At the center of this site, a tyrosine sits in a loop right beside a histidine, offering a binder an aromatic ring, a polar hydroxyl and a stretch of backbone all at once. It belongs to an NADP-dependent oxidoreductase domain-containing protein from Clostridia, one of a broad class of enzymes that use NADP in oxidation and reduction reactions.

Target sequence: MNEKKFGFGCMRMPVMEPGNQTSFDYDKIEKLFDTFLERGFTYFDTAYTYHGYHAEEAVKKALVERHPRDSFELATKMPLRDFKDEEDLEKIFNEQLNNCGVKYFDFYLLHNMGHNVYAKCEKFHAFSFVQKKKSEGYIKNVGMSFHDVPALLEEILKKYGDCIDFLQLQINYIDWEQPNVQSRKCLEIANKYNKPVIVMEPCKGGTLINVPEAALSLMKGYNSEAWVMYKRSN

The tyrosine is Tyr53 and the histidine His54. On one side lies a loop holding Asn20, Thr22, Ser23 and Phe24; on the other, a largely acidic stretch runs through Asp82, Asp85, Asp88 and Glu95, with the greasy Phe83 and Ile92 among the charges. The binder is a nanobody, a single antibody domain that makes most of its contacts through three loops, CDR1 to CDR3.

Starting binder sequence: QVQLVESGGGLVQAGGSLRLSCAASGFTLSIGRVYWYRQAPGKEREWVAAIIFILRLTEYADSVKGRFTISRDNAKNTVYLQMNSLKPEDTAVYYCYVFKGSTYWGQGTQVTVSA

In silico complex, binder last:
Amino acid sequence: MNEKKFGFGCMRMPVMEPGNQTSFDYDKIEKLFDTFLERGFTYFDTAYTYHGYHAEEAVKKALVERHPRDSFELATKMPLRDFKDEEDLEKIFNEQLNNCGVKYFDFYLLHNMGHNVYAKCEKFHAFSFVQKKKSEGYIKNVGMSFHDVPALLEEILKKYGDCIDFLQLQINYIDWEQPNVQSRKCLEIANKYNKPVIVMEPCKGGTLINVPEAALSLMKGYNSEAWVMYKRSN
Amino acid sequence: QVQLVESGGGLVQAGGSLRLSCAASGFTLSIGRVYWYRQAPGKEREWVAAIIFILRLTEYADSVKGRFTISRDNAKNTVYLQMNSLKPEDTAVYYCYVFKGSTYWGQGTQVTVSA
């Protein structure tokens, strides 16, 4: 627990119309992003599917076009759940580079990893695909957001751990001080395989915990789920 | 200059069907994402359906699943919303919507479903 990194989650960015996920309030988004960077934080987490499939384009406009590329770390996620064939890997990856307006991702995740997505990863050869993109310089760190039982996490890491640089885990807490049994087992497995962990939206009954004071002032007046708190494991 | 023109609205009895069209100019619908929204009098605009072309994916609001179908005709640069088993609560102005750097709305087409 020597260093906690705080990330900005782009799943619930401010919008002008509550019923229209794509009605981005760019004035508010830009102020949030600028303040986040001014306070020394650099990690931005988005995904292909967020905000009606337009979150990546909003991040392009509000972050990438307005700040030096080396002043932030961008994470996005491959929507494997929705893939229908192996050709979707290349098509979607290339679209995501264009959507974000970048030549590479600092972090790229296989989104919603669990039994169904894992089966698609094996069928479409997604692990070798992302490793190829990493070797070609389009991805700095390959990860997965994991949402299933600990036994599956260990199975994946045994077989494909050399392809995975980090994990993104949702950590659920029994009380405000410790994770529940399933979250603890996933953390133990991550440590066993030497995988750094980014903790997404730590919750206890839908409540955020361990939020730095600077992040709390950013959240004033917005939905508390508009950003994600991350903890990097050493 | 993106322009969207909806058509096909009208008055229909409950249980009937209508097919809405959204014709685009200045935007190639076959490579984008196209949405249908609706707005009933005195209510906020609500999402109805989406087509995400690159994923060959269609999505629907729970209130219309199984009754509405979104489709396309690439040759005409047009997206359709087939509305079946219409209910009075489907009465609204229907808009097509795209996002391309900015938001673009059509002018809307009125759908009225009588009891």

Both chains are numbered sequentially as shown, not by an antibody scheme. Every structure and every binding effect described here is a computational prediction, not a measurement.

In the starting pose, CDR1 places Arg33 and Tyr35 around Tyr53 and His54. CDR2 lies along the acidic stretch, and CDR3 reaches the Thr22 loop and His54 through Tyr97 and Phe99. Each step below changes one or two binder residues and is compared with the parent sequence, the best design at that point.

The first step makes two changes in CDR3, Y97F and F99I. The double variant is predicted to bind the target much less tightly than the parent sequence, which stays as it is. In the parent, Tyr97 hydrogen-bonds to Thr22 and packs against it, while Phe99 packs against Phe24, His54 and Glu57. With both changes, the computation finds no reliable placement for either residue. Y97F removes a hydroxyl and F99I an aromatic ring, and either loss may matter; the pair cannot say which.

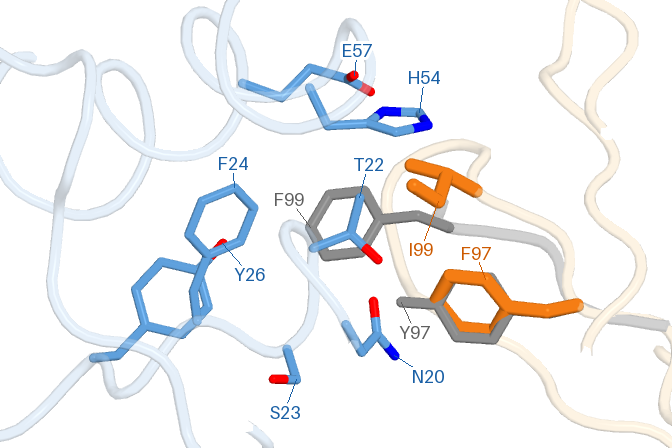
The Y97F and F99I changes laid onto the parent's pose, with old side chains in gray, new ones in orange and the target's Asn20, Thr22, Ser23, Phe24, Tyr26, His54 and Glu57 in blue. The close-ups each come from a single predicted structure, whose polar contacts are dashed; the description keeps to bonds found in a majority of the models.

The next step is L55I, in CDR2. The mutation is predicted to compromise affinity for the target severely, and the parent sequence is kept. Leu55 packs against Tyr48, Phe83 and Ile92, and its backbone hydrogen-bonds to Lys84. Ile55 has no dependable pose. Leucine and isoleucine are equally large and equally greasy, differing only in where the side chain branches, so the contacts alone do not explain so large a drop.

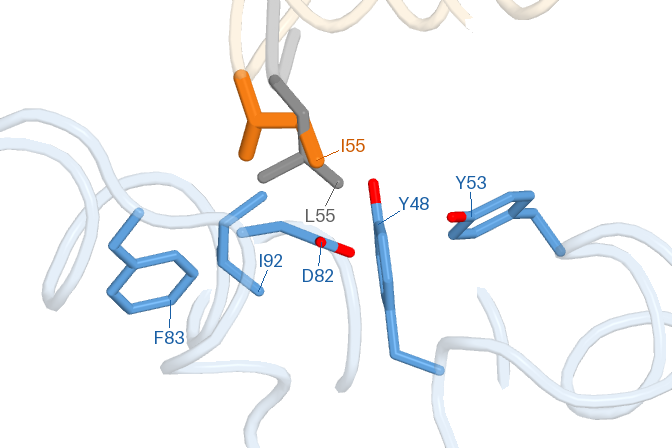
The L55I change, shown with the target's Tyr48, Tyr53, Asp82, Phe83 and Ile92.

Attention moves to CDR1 with Y35K. Versus the parent sequence, this variant is predicted to bind far worse, and it is set aside. Tyr35 hydrogen-bonds to the backbone of Gly52 and to His54, and also packs against His54. Lysine leaves the interface without a trustworthy arrangement. A likely reason is that lysine, though long and polar, has no aromatic ring to lay against the histidine.

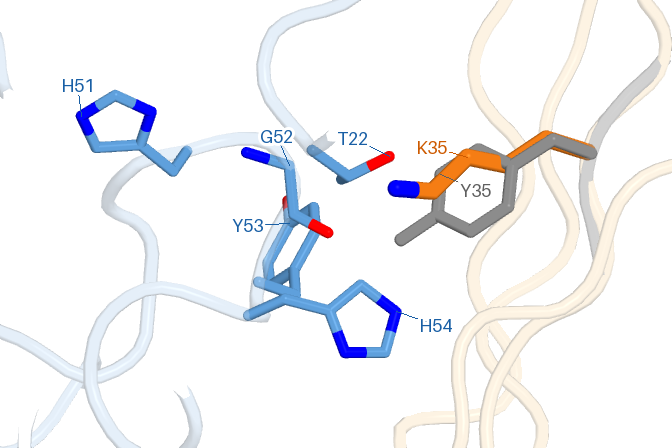
The Y35K change laid onto the parent's pose, shown with the target's Thr22, His51, Gly52, Tyr53 and His54.

The same position is tried again with Y35T. Following this change, the target is expected to be bound worse than by the parent sequence, which again remains. Here the pose can be read: Thr35 only grazes His54, and both of the tyrosine's hydrogen bonds are gone. Neighbors shift as well. Arg33 loses its hydrogen bond to Tyr48, and Tyr97 loses the one to Thr22, though Tyr37 gains a bond to Thr22 and Ile52 now packs against Tyr48. Threonine keeps a hydroxyl but is much smaller, which probably leaves it short of the contacts tyrosine makes.

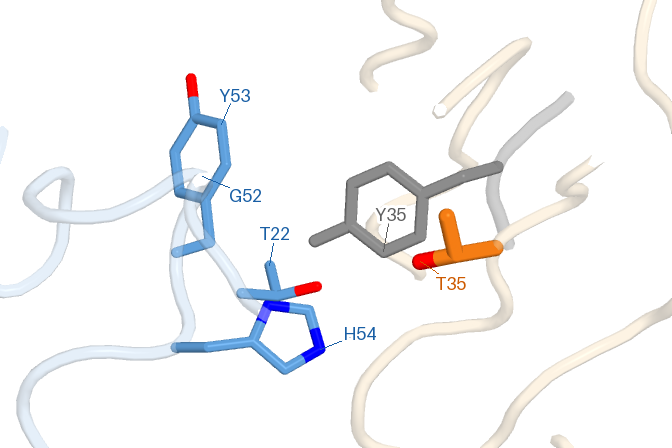
The Y35T change, shown with the target's Thr22, Gly52, Tyr53 and His54.

In CDR3, the next change is G101Q. This variant is predicted to bind the target much less tightly than the parent sequence, and the glycine stays. Gly101 has only a marginal contact with Lys61, so little is lost directly. Gln101 has no settled position. Glycine has no side chain, so the added bulk may be what this part of the loop cannot accommodate.

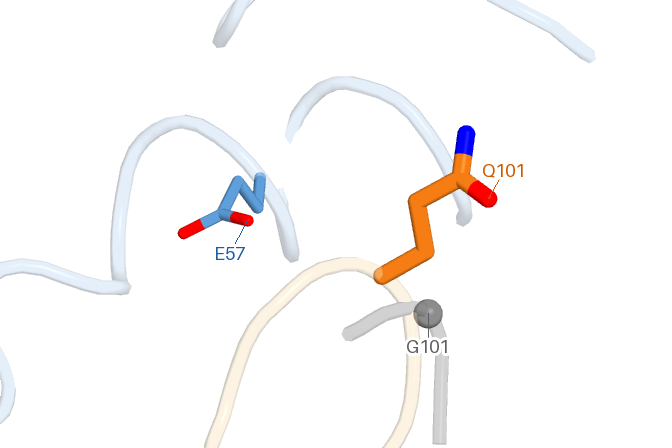
The G101Q change laid onto the parent's pose, shown with the target's Glu57.

F99L then alters Phe99 by itself. The mutation is predicted to compromise affinity for the target badly, and the parent sequence is retained. The phenylalanine's packing against Phe24, His54 and Glu57 gives way to a leucine whose position cannot be assigned with confidence. Leucine is greasy too, so greasiness alone does not seem to be enough; the missing aromatic ring is the plausible difference.

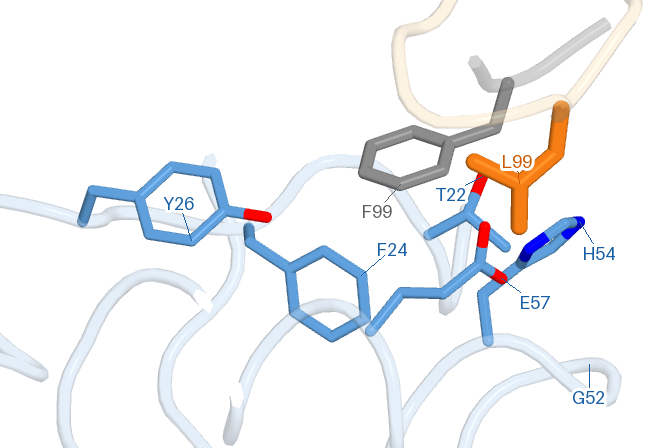
The F99L change laid onto the parent's pose, shown with the target's Thr22, Phe24, Tyr26, Gly52, His54 and Glu57.

Two changes come together in the following step, Y35S in CDR1 and T103Q in CDR3. Versus the parent sequence, the pair is predicted to bind far worse, and neither change is carried forward. Tyr35 has the contacts with Gly52 and His54 already described, whereas Thr103 has only a slight contact with Thr22. Neither new residue is placed reliably. Serine is small and lacks a ring, which may account for part of the loss, but T103Q is not tested separately here.

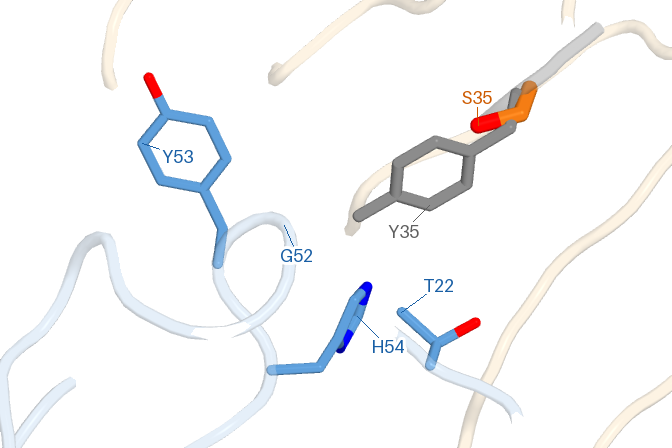
The Y35S change, shown with the target's Thr22, Gly52, Tyr53 and His54.

Back in CDR2, the change is I52W. Following it, the target is expected to be bound far worse than by the parent sequence, so Ile52 stays. The isoleucine packs against Tyr53. Tryptophan could in principle stack on that ring, yet no convincing pose emerges. Its much greater size may be too much for the space beside Tyr53.

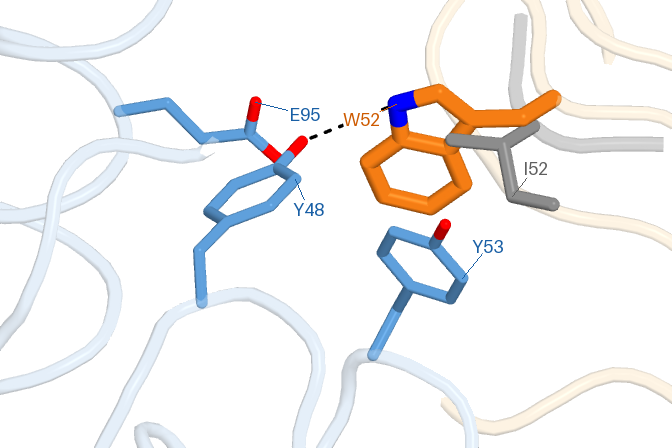
The I52W change, shown with the target's Tyr48, Tyr53 and Glu95.

L57K, also in CDR2, replaces a greasy side chain with a positively charged one. This variant is predicted to bind the target more tightly than the parent sequence, and it becomes the new parent. Leu57 only packs against Asp82. Lys57 keeps that packing, adds a salt bridge to Asp82 and hydrogen-bonds to Tyr53. Elsewhere, Leu55 gains packing against Tyr53, while Tyr35 loses its hydrogen bond to His54 and Tyr37 its packing against Asn20. The gain plausibly comes from placing a positive charge against a negative one.

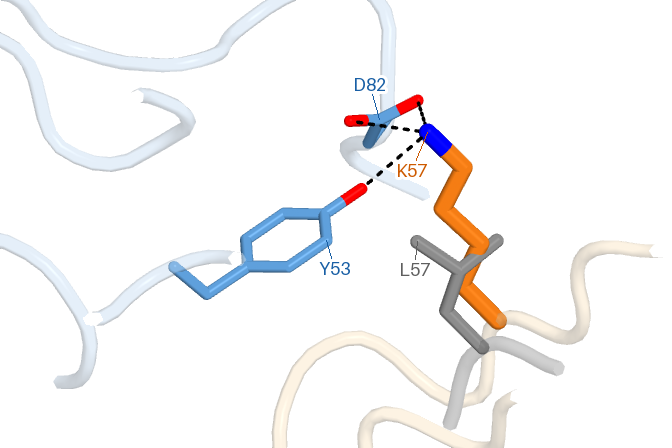
The L57K change, shown with the target's Tyr53 and Asp82.

With Lys57 in place, the next step is K57Y. The mutation is predicted to compromise affinity for the target heavily, and the lysine stays. Tyr57 has no dependable pose in which to replace the salt bridge to Asp82 or the hydrogen bond to Tyr53. Lost charge probably contributes, but the original leucine was uncharged too and still gave a clear pose, so the tyrosine's bulk may also count against it.

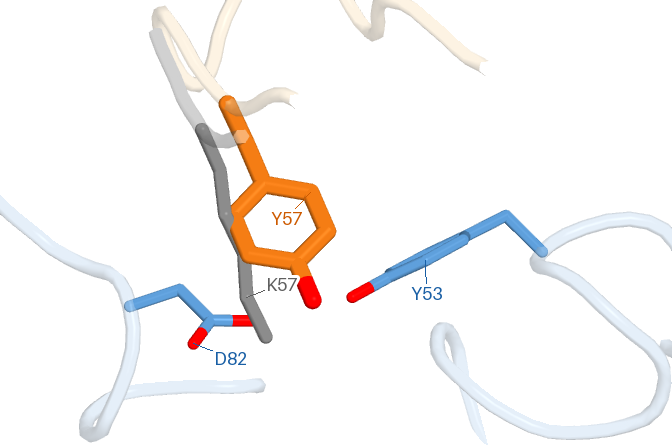
The K57Y change, shown with the target's Tyr53 and Asp82.

I54V in CDR2 and T103Q in CDR3 are made together. Versus the parent sequence, the pair is predicted to bind better, and both changes are carried forward. Ile54 packs against Lys91, Ile92 and Glu95; the smaller Val54 keeps only Ile92. Thr103 has no steady contact, whereas Gln103 packs against Ser23, and Tyr37 regains its packing against Asn20. The longer, polar glutamine may help by reaching this polar loop, but the two changes are never separated, so neither can take the credit.

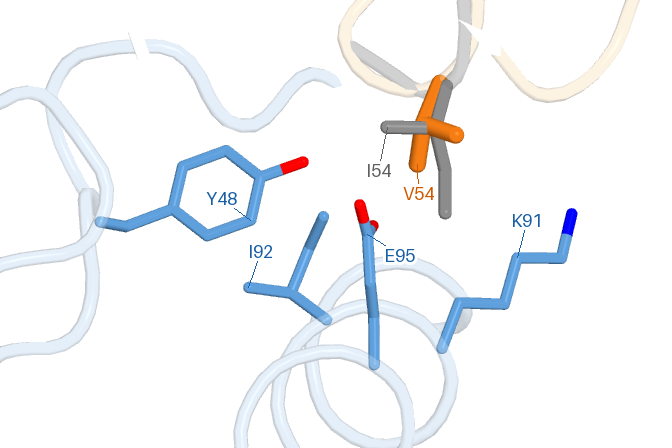
The I54V change, shown with the target's Tyr48, Lys91, Ile92 and Glu95.

The new glutamine is then replaced by Q103H. Following this change, the target is expected to be bound far worse than by the parent sequence, which keeps Gln103. The glutamine's packing against Ser23 is lost, and the histidine has no position that can be trusted. Histidine is also polar, so polarity does not account for the result, and one modest contact hardly explains a drop this large.

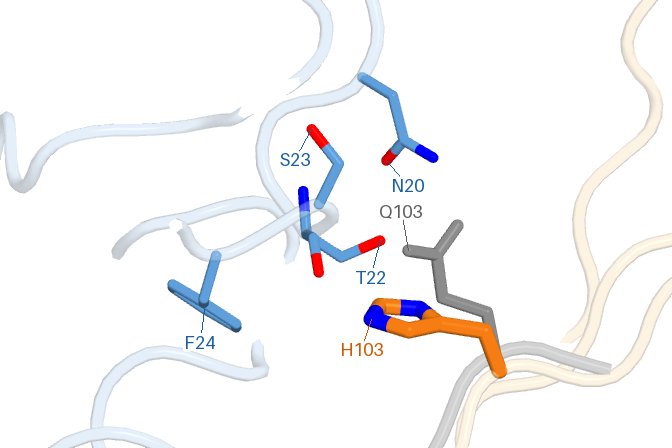
The Q103H change laid onto the parent's pose, shown with the target's Asn20, Thr22, Ser23 and Phe24.

Another CDR3 pair follows, F99K with Q103V. The double variant is predicted to bind the target much less tightly than the parent sequence, and both changes are dropped. In this parent, Phe99 packs against Thr22, Phe24 and His54, and Gln103 against Ser23. Neither replacement settles into a credible pose. F99K swaps an aromatic ring for a charge, and Q103V a polar group for a greasy one. Either could hurt, and the pair does not show which does.

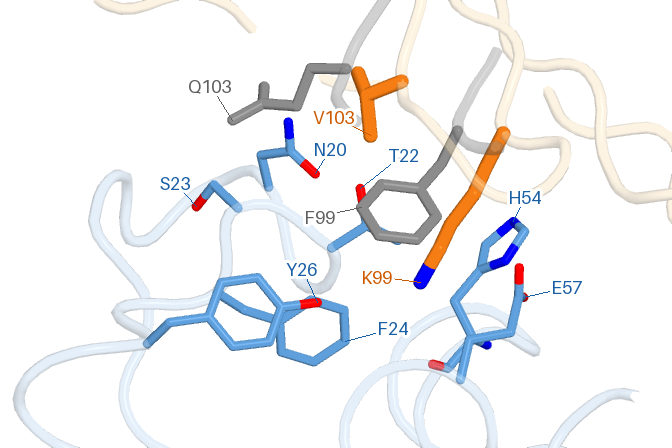
The F99K and Q103V changes laid onto the parent's pose, shown with the target's Asn20, Thr22, Ser23, Phe24, Tyr26, His54 and Glu57.

In CDR1, the change is R33W. The mutation is predicted to compromise affinity for the target, and Arg33 is kept. The arginine hydrogen-bonds to Tyr48 and to the backbone of Tyr53, packs against Tyr53 and His54, and forms a salt bridge with Glu95. Trp33 still packs against Tyr53 and His54, and against Glu95 as well, but the hydrogen bonds and salt bridge are gone. Nearby, Leu55 loses its backbone hydrogen bond to Lys84, and Glu59 its packing against Tyr53. Tryptophan carries no charge to answer Glu95, which probably explains part of the loss.

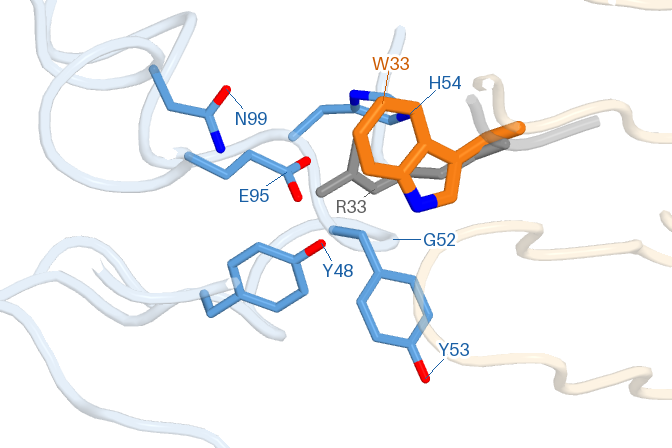
The R33W change, shown with the target's Tyr48, Gly52, Tyr53, His54, Glu95 and Asn99.

F99Y returns to the aromatic position in CDR3. Versus the parent sequence, this variant is predicted to bind better, and it is carried forward. Tyr99 keeps the phenylalanine's packing against Thr22, Phe24 and His54 and adds a hydrogen bond to Tyr26. The likely benefit is a polar hydroxyl gained without giving up the ring.

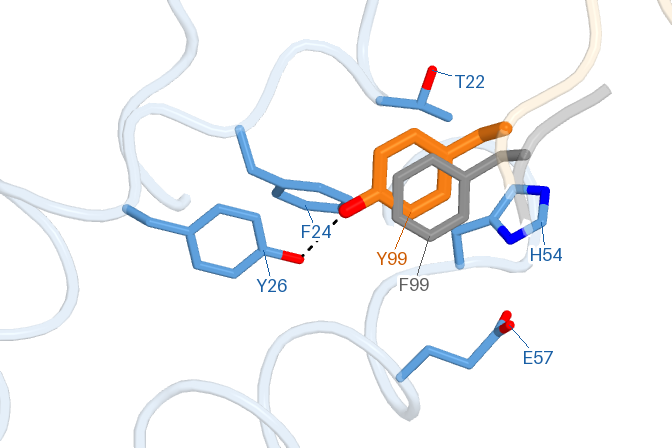
The F99Y change, shown with the target's Thr22, Phe24, Tyr26, His54 and Glu57.

That variant is the best design overall. It carries I54V, L57K, F99Y and T103Q, and is predicted to bind far better than the starting binder.

Final binder sequence: QVQLVESGGGLVQAGGSLRLSCAASGFTLSIGRVYWYRQAPGKEREWVAAIIFVLRKTEYADSVKGRFTISRDNAKNTVYLQMNSLKPEDTAVYYCYVYKGSQYWGQGTQVTVSA

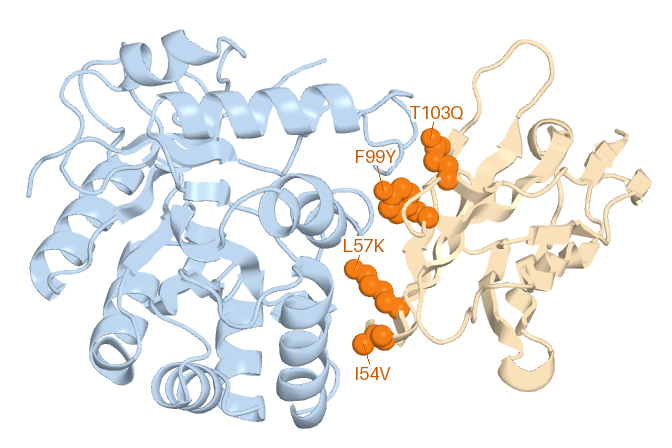
The whole final complex, with the target in pale blue, the binder in pale orange and the side chains that differ from the start as orange spheres.

For this target, the predictions favor a binder that surrounds Tyr53 and His54 while answering the acidic residues beside them. Position 33 favors arginine, whose charge and hydrogen bonds tryptophan does not replace. Position 35 favors tyrosine; lysine and threonine both fall short, as does serine, though only in a pair. Position 57 favors lysine against Asp82, and neither leucine nor tyrosine does as well. Arg56, never varied, forms salt bridges with Asp85 and Asp88 in the final pose, in keeping with the same preference for positive charge.

Between these charges, position 55 favors leucine and position 52 isoleucine over the one alternative tried at each. In CDR3, position 99 favors an aromatic ring, best with a hydroxyl that can reach Tyr26; leucine fails alone, and isoleucine and lysine fail in pairs. Position 101 favors glycine over glutamine. Valine at 54 and glutamine at 103 are favored only as a pair, so their separate worth stays open, as does the role of Tyr97's hydroxyl. What the predictions advise against is losing the ring at 35 or 99, giving up positive charge at 33 or 57, and adding bulk at 52 or 101.